Researcher: A loop phenylalanine stands out among the arginines at this site on a BPL/LPL catalytic domain-containing protein from Verrucomicrobiales.

The target sequence is: MSEVATIKFWRDQVVRSGPENMAVDSWLLEREGEPVLRVYDWQGEWGSLGYFGAVAEARATMPKVSLVRRATGGGFVDHRHDQTYTLVLPRGCGLAGRKGDESYRVIHSALAEVLREAGAEVRLVQEDAPVESPACFEKPVAWDLVDGRGCKVAGAGQRRSRKGLLHQGSVMFEEGVDGDSVFGSLAGRLAKKVKRVRREPSGEELAALIDRFSSQSWGERR

The starting minibinder, 89 residues long, is: MPEEVRKEMDIFKNALPVDESIKKTAKDIDAFSEKVQKELAEQLDFAMPAVKNYAKKKHKDPKKQAELMAELTLEFMKDWVEEVKEDEQ

Predicted complex (target, then binder):
Amino acid sequence: MSEVATIKFWRDQVVRSGPENMAVDSWLLEREGEPVLRVYDWQGEWGSLGYFGAVAEARATMPKVSLVRRATGGGFVDHRHDQTYTLVLPRGCGLAGRKGDESYRVIHSALAEVLREAGAEVRLVQEDAPVESPACFEKPVAWDLVDGRGCKVAGAGQRRSRKGLLHQGSVMFEEGVDGDSVFGSLAGRLAKKVKRVRREPSGEELAALIDRFSSQSWGERR
Amino acid sequence: MPEEVRKEMDIFKNALPVDESIKKTAKDIDAFSEKVQKELAEQLDFAMPAVKNYAKKKHKDPKKQAELMAELTLEFMKDWVEEVKEDEQ
């Protein structure tokens, strides 16, 4: 059974700064009445930290990238080599109302199946786990995806607001995996119907949000 | 005020000195409708596992964990109050 009726799949072809990417996600959450899956790139070398994270710690961990604080939770993410995506789930849709980590598990279960169909060796972890390999520097949490070595392949941060659920995800693709196909298939496992869309937020629509995500009061609040 | 929100405000009294910011946040929340207060309770329930996990990662000392949890929770409630005020304007 599909989790939601429709997902609007937006491959965002504008390459945006860290603050602008966060602004677009917030803009979607404020305005969309149906689920949206946005897949996007970063202009320049960016890392992100979760809402609760300490910026000094993120700078120490990722000293060579610009930093942006996300509205979602979760840890530090180096975006130089990932594929980043966002799933906006408006209040009232099936996945937005799930308790605890259920929506995280459902999304990552679907992603695991799609990645396996694409030839990747991945599994969901059932609980927080230690890093078992010196080559893996990030500890997976429950329902993250790991490869055969136990290295994190996919993770996400989430935030629930009055408008719905914001899920900001990161995937490390194996060589040869077609990301457009992966995210199209992910949308199809979560929704009965998938519609490819384009959005064109104006600079005026994003200006205040970009200012917020660029501000020292937001970025260095901790 | 929903029981979950009241419990979190009581944690502030035990973990941090009571000051005007805590009193103002509690007053603002209490002035909102019961429906809006229930929305806060839902969002706190969603956020608290992340707050707890972060505090445990940062500190082994339970007292320092509680202090950090209270700080993070207060920041969250302040942000939520501002979102409600903006939405209702």
């Amino acid at each position: 059974m599909s989790e939601v009726a429709t997902i609007k799949f937006w491959r965002d072809q504008v390459v945006r700064s860290g603050p602008e990417n966060m602004a677009v996600d917030s803009w979607l959450l404020e305005r969309e009445g149906e689920p949206v899956l946005r897949v996007y790139d970063w202009q320049g070398e960016w890392g992100s930290l979760g809402y609760f994270g300490a910026v000094a710690e993120a700078r120490a961990t990722m000293p060579k990238v610009s930093l942006v604080r996300r509205a979602t939770g979760g840890g530090f993410v180096d975006h130089r080599h990932d594929q980043t995506y966002t799933l906006v789930l408006p209040r009232g849709c099936g996945l937005a109302g799930r308790k605890g980590d259920e929506s995280y598990r459902v999304i990552h279960s679907a992603l695991a199946e799609v990645l396996r169909e694409a030839g990747a060796e991945v599994r969901l972890v059932q609980e927080d786990a230690p890093v078992e390999s010196p080559a893996c520097f990030e500890k997976p949490v429950a329902w993250d995806l790991v490869d055969g070595r136990g290295c994190k392949v996919a993770g996400a941060g989430q935030r629930r607001s009055r408008k719905g659920l914001l899920h900001q995800g990161s995937v490390m693709f194996e060589e040869g995996v077609d990301g457009d196909s992966v995210f199209g298939s992910l949308a199809g496992r979560l929704a009965k119907k998938v519609k490819r869309v384009r959005r064109e937020p104006s600079g005026e629509e994003l200006a205040a949000l970009i200012d917020r995500f660029s501000s020292q009061s937001w970025g260095e609040r901790r | 005020m929903p029981e979950e929100v009241r419990k979190e405000m009581d944690i502030f009294k035990n973990a941090l000195p009571v000051d005007e910011s805590i009193k103002k946040t509690a007053k603002d929340i209490d002035a909102f409708s019961e429906k809006v207060q229930k929305e806060l309770a839902e969002q706190l329930d969603f956020a608290m596992p992340a707050v707890k996990n972060y505090a445990k990662k940062k500190h082994k000392d339970p007292k320092k964990q509680a202090e950090l949890m209270a700080e993070l929770t207060l920041e969250f409630m302040k942000d939520w109050v501002e979102e409600v005020k903006e939405d209702e304007q």

Modeller: The binder meets the site with its third and fourth helices. All structures and binding effects here are computed, and none has been tested experimentally. Each variant is compared with the parent sequence, meaning the best design so far.

Researcher: Binder Val84, on helix 4, rests against target Arg162. How would V84Y change the interaction?

Modeller: It is predicted to weaken it. No reliable pose emerges, so I can only infer that tyrosine is too bulky beside that loop arginine.

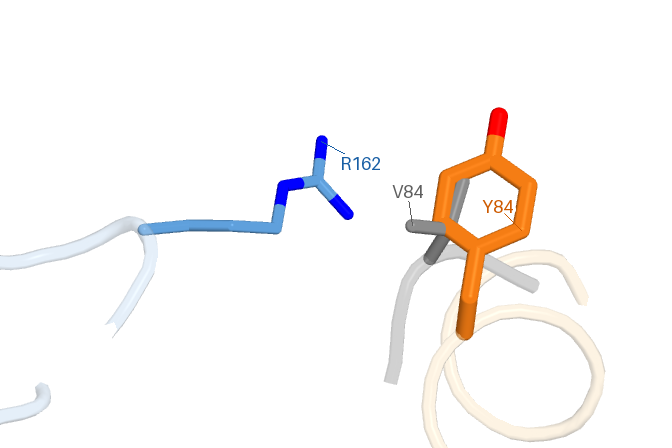
V84Y beside target Arg162, with the old side chain gray, the new one orange and target residues blue. Dashes in these pictures mark polar contacts in a single prediction; the text counts only contacts that most of the models share.

Researcher: Binder Gln43, on helix 3, lies against target Arg160 and Ser161. Does Q43R, together with V84I beside target Arg162, improve recognition?

Modeller: No, predicted recognition worsens sharply, and the binding geometry is uncertain. An added positive charge may be repelled by the target's arginines, though either swap could be responsible.

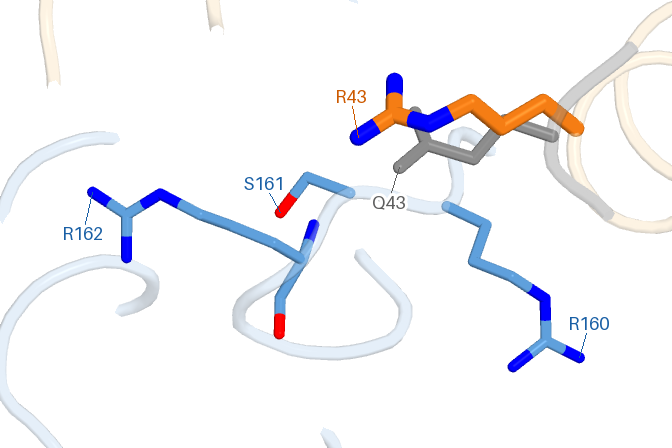
Q43R beside target Arg160, Ser161 and Arg162.

Researcher: Binder Glu42 forms a salt bridge with target Arg91, and binder Asp87 with target Arg162, close to the target's like-charged Glu30. Would E42Q with D87K raise or lower binding?

Modeller: Lower it greatly, in the prediction, leaving no dependable pose. Neither new side chain can form a salt bridge with arginine, which plausibly outweighs any relief near Glu30.

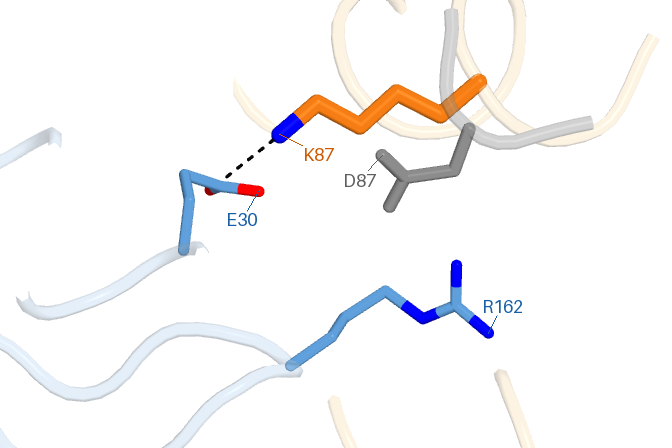
D87K with target Glu30 and Arg162.

Researcher: Binder Phe46 covers the target's strand residues Gln158, Arg159, Arg160 and Leu165. Is F46I worth pursuing?

Modeller: No, it is expected to bind worse. Isoleucine may fit that surface differently from a flat ring, but without a trustworthy pose the cause stays open.

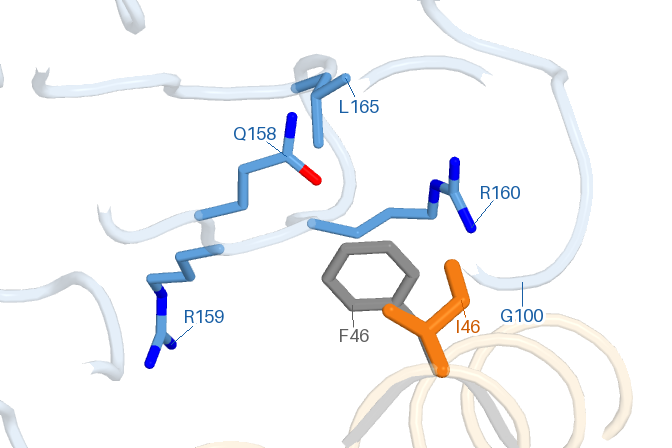
F46I laid onto the parent's pose, near target Gln158, Arg159, Arg160 and Leu165.

Researcher: Binder Gln43 and Val84 touch the target stretch from Arg160 to Arg162. Does Q43Y with V84Y weaken or strengthen the grip?

Modeller: It weakens the modelled grip, and the binder cannot be placed with confidence. V84Y was unfavorable alone, so this says little about tyrosine at 43.

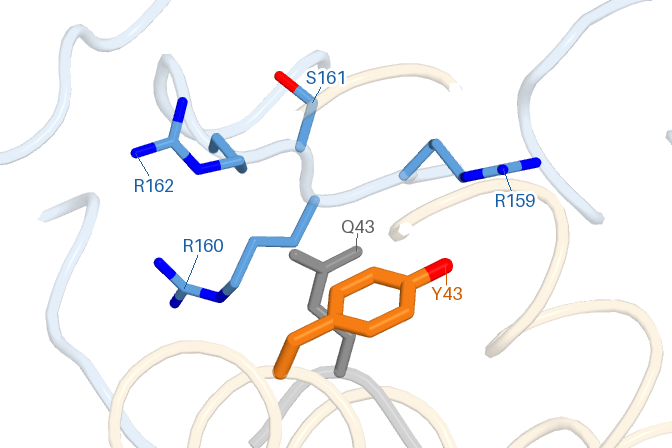
Q43Y beside target Arg159, Arg160, Ser161 and Arg162.

Researcher: Binder Phe76 grazes target Tyr51, Phe52 and Arg159, while binder Asp87 pairs with target Arg162. What would F76E with D87E do to the interaction?

Modeller: They would be expected to weaken it, with no clear pose. D87E preserves charge but alters reach, and F76E puts a carboxylate near aromatic rings. Either could be costly.

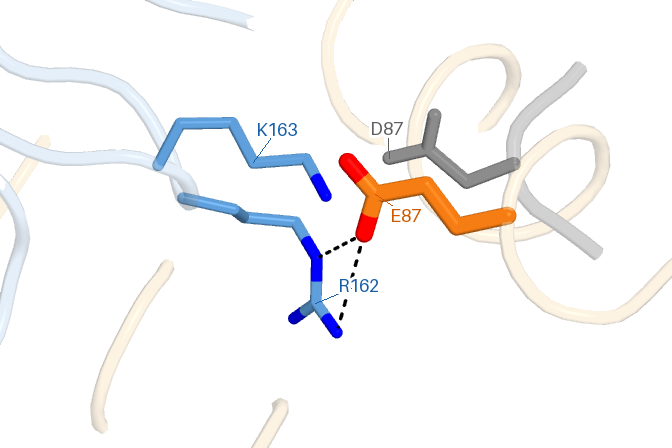
D87E near target Arg162 and Lys163.

Researcher: Binder Leu72 nestles against target Phe52 and Arg222. Does L72Y give better recognition?

Modeller: No, computed recognition worsens. The new contacts are uncertain, but a rigid ring with a polar tip may not fit the space that leucine fills.

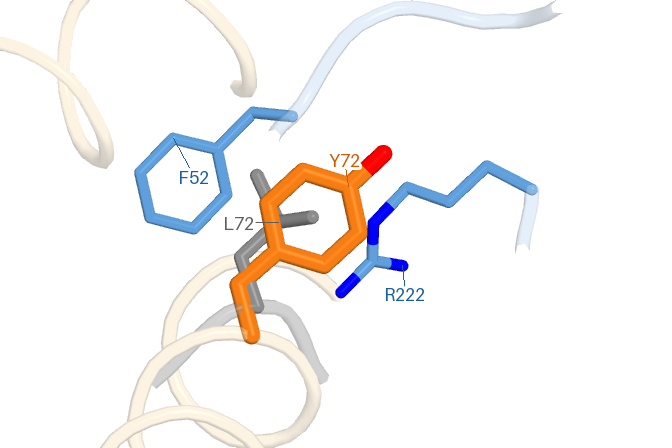
L72Y with target Phe52 and Arg222.

Researcher: E42Y replaces the binder glutamate paired with target Arg91. Should binding rise or fall?

Modeller: It is predicted to fall, and no convincing pose results. Both variants that remove this charge fare worse, which suggests the salt bridge helps the starting design.

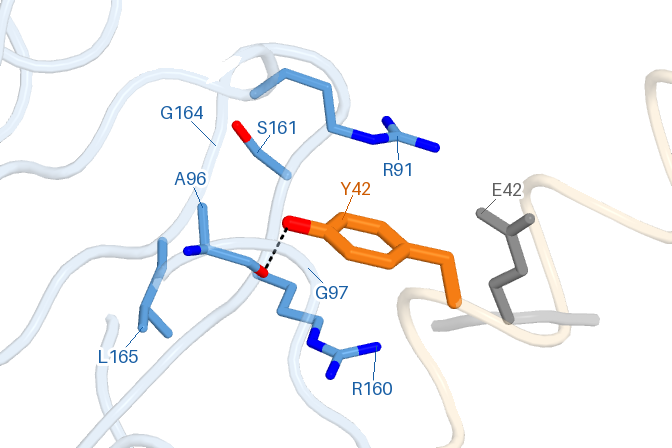
E42Y among target Arg91, Arg160, Ser161 and Leu165.

Researcher: F46D puts an acid where the binder's ring lies across the target's strands. Is that variant worth pursuing?

Modeller: Not for binding, which is predicted to be about the same. Binder Asp46 touches only target Arg160, now with a salt bridge, and binder Glu75 gains a bridge to target Arg222. Charge pairing may offset the lost packing. The starting design remains the parent sequence.

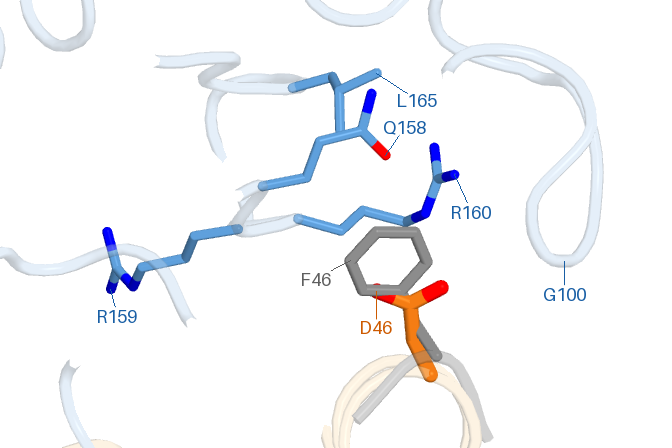
F46D with target Gln158, Arg159, Arg160 and Leu165.

Researcher: Binder Asn53, on helix 3, makes no lasting contact with the target. Does N53R loosen or tighten the grip?

Modeller: It tightens the predicted grip. Arg53 forms a salt bridge with target Asp128 and leans on target Val141, apparently reaching loop residues that asparagine is too short to engage. N53R joins the parent sequence.

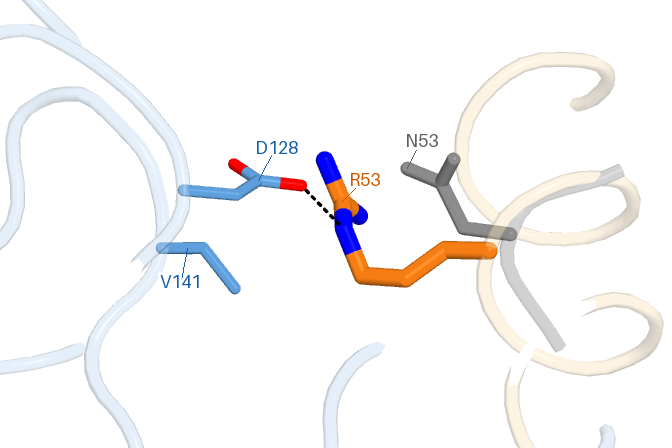
N53R with target Asp128 and Val141.

Researcher: Binder Gln43 still sits against target Arg160 and Ser161. How would Q43M change the interaction?

Modeller: It likely wouldn't, going by the prediction. Methionine touches the same residues, suggesting that a flexible chain of similar size serves as well as the amide. The parent sequence keeps Gln43.

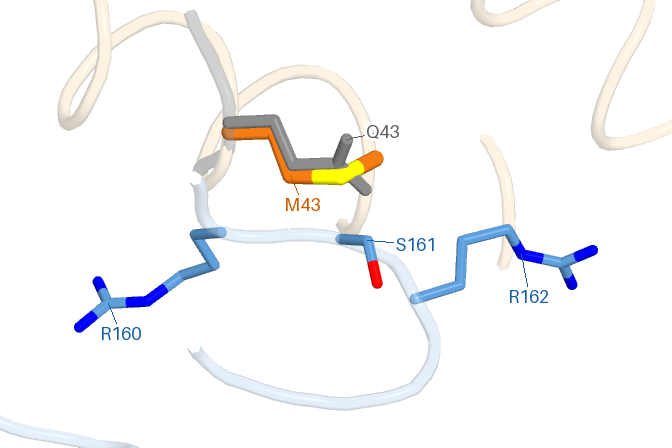
Q43M beside target Arg160, Ser161 and Arg162.

Researcher: At that same contact, does Q43Y alone improve recognition?

Modeller: No, modelled recognition worsens. Tyrosine still meets target Arg160 and Ser161, but binder Ala50 loses target Phe52, and binder Glu83 trades its salt bridge with target Arg159 for packing and a hydrogen bond to the backbone of target Arg162. The ring may be shifting how the helices sit.

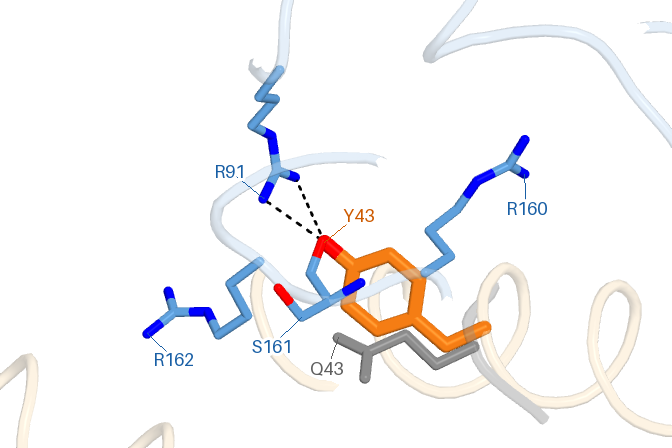
Q43Y with target Arg91, Arg160, Ser161 and Arg162.

Researcher: Binder Tyr54 lies against Gly53 in a target loop. Would Y54Q raise or lower binding?

Modeller: Raise it, and by a large predicted margin. Gln54 contacts target Phe52, and binder Glu75 gains a backbone hydrogen bond with target Tyr51. Removing the bulky ring may let both helices settle against this loop. Y54Q is carried forward with N53R.

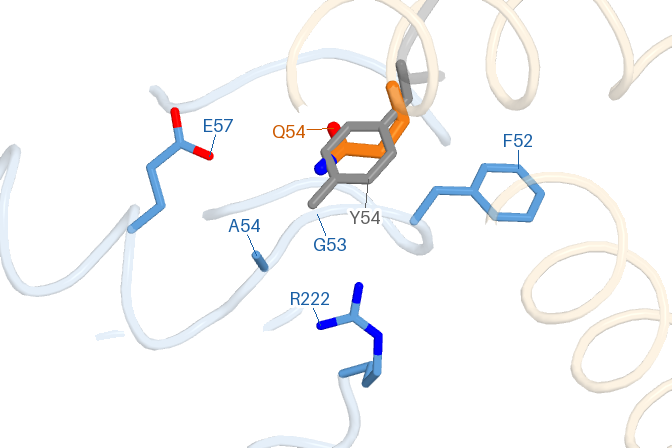
Y54Q near target Phe52, Gly53 and Ala54.

Researcher: Binder Lys58 originally paired with target Glu57 but now has no steady partner, and binder Trp80 only brushes target Arg162. Is K58E with W80F worth pursuing?

Modeller: Yes, it is expected to bind better. Glu58 bridges to target Arg222 despite the nearby negative charge of target Glu57. Phe80 settles against Arg162, as does binder Glu83, which gives up its bridge to target Arg159. The gain could come from charge pairing, improved packing or both. Both swaps enter the parent sequence.

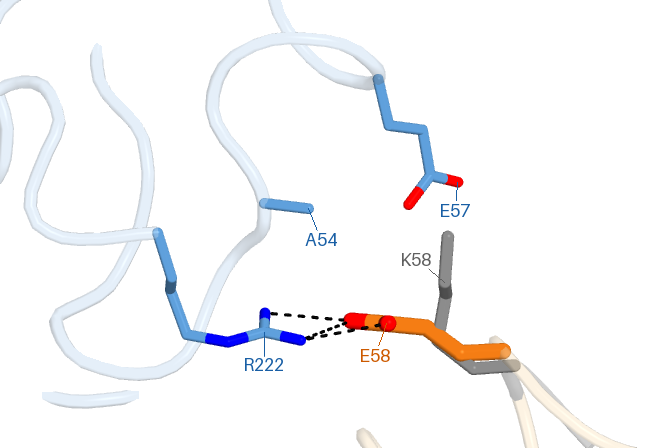
K58E with target Ala54, Glu57 and Arg222.

Researcher: Binder Val51 touches target Phe52, while binder Asp79 has a hydrogen bond to target Tyr51 and a salt bridge to target Arg221. Does V51W with D79Y weaken or strengthen the grip?

Modeller: It weakens the predicted grip severely. Trp51 still reaches Phe52, but Tyr79 loses both polar contacts and lies against target Arg159. Binder Ala47 and Ala50 come away from Phe52, and binder Leu72 from target Arg222, although binder Arg53 adds packing with target Asp128. Crowding and lost polar pairing are both plausible causes, and this variant cannot separate them.

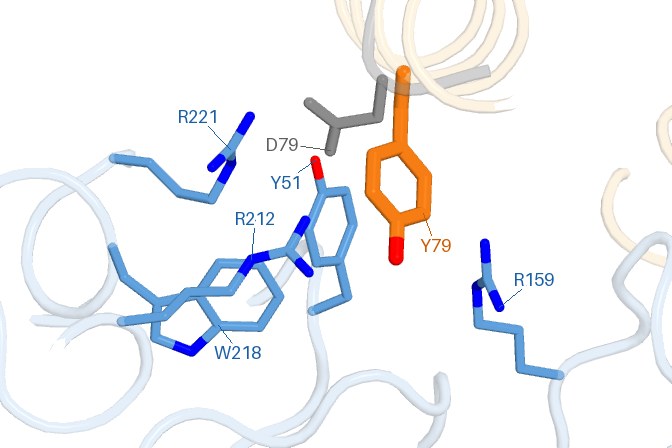
D79Y among target Tyr51, Arg159, Arg212, Trp218 and Arg221.

Researcher: Binder Phe46 still spans target Gln158, Arg159, Arg160 and Leu165. How would F46V affect the interaction?

Modeller: Essentially no change is predicted, so Phe46 stays. Valine keeps those partners. Binder Glu42 regains a bridge to target Arg91 and adds a backbone hydrogen bond with target Arg160, while binder Asp45 bonds to the backbone of target Gly100. A ring seems dispensable here, and the contacts don't explain why isoleucine fared worse in the earlier parent.

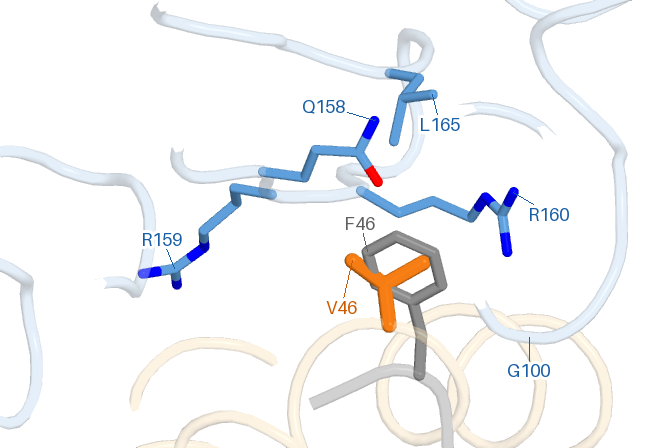
F46V with target Gly100, Gln158, Arg159, Arg160 and Leu165.

Researcher: Binder Glu58 pairs with target Arg222 near target Glu57, and binder Leu72 touches target Phe52 and Arg222. Does E58F with L72M improve recognition?

Modeller: No, recognition is predicted to worsen. Met72 keeps leucine's partners, Phe58 rests on target Ala54 and Glu57, and binder Lys57 gains packing with that glutamate. However, the bridge to Arg222 is gone, binder Glu75 loses its bridge to target Arg221, and binder Phe76 leaves Phe52. The new packing probably fails to repay those losses, though neither swap can be blamed alone.

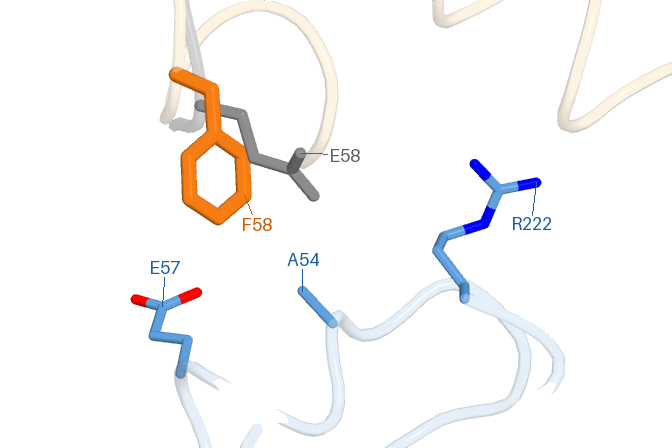
E58F with target Ala54, Glu57 and Arg222.

Researcher: Which design comes out best overall?

Modeller: The one carrying N53R, Y54Q, K58E and W80F. It has a confidently modelled interface and is predicted to bind far better than the start.

Its sequence is: MPEEVRKEMDIFKNALPVDESIKKTAKDIDAFSEKVQKELAEQLDFAMPAVKRQAKKEHKDPKKQAELMAELTLEFMKDFVEEVKEDEQ

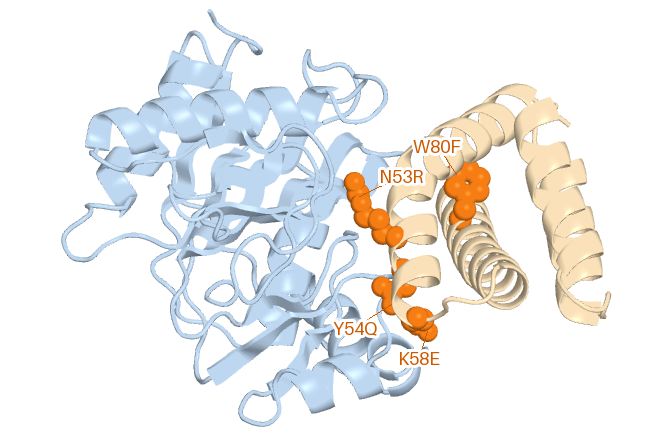
The final complex, with the target pale blue, the binder pale orange and side chains that differ from the start as orange spheres.

Researcher: What does this target want from a binder?

Modeller: The predictions favor close packing around target Phe52, supplied by binder Ala47, Ala50, Val51, Gln54, Leu72 and Phe76. At 54, they strongly prefer glutamine to tyrosine.

They also favor acids facing the target's arginines: binder Glu39 and Asp87 at Arg162, Glu75 and Asp79 at Arg221, and Glu58 at Arg222. Binder Phe80, Glu83 and Val84 add packing around Arg162, although Glu58 and Phe80 are supported only as a pair. Positive charge suits places where the target offers an acid, as with binder Arg53 at target Asp128.

Binder position 43 does well with flexible glutamine or methionine. Position 46 tolerates phenylalanine, valine or aspartate, though isoleucine fared worse.

The predictions argue against tyrosine at binder positions 42, 43, 72 and 84. Less firmly, because those swaps came in pairs, they also discourage adding positive charge beside the target's arginines, crowding its Phe52, or removing the binder's acids at 58, 79 and 87.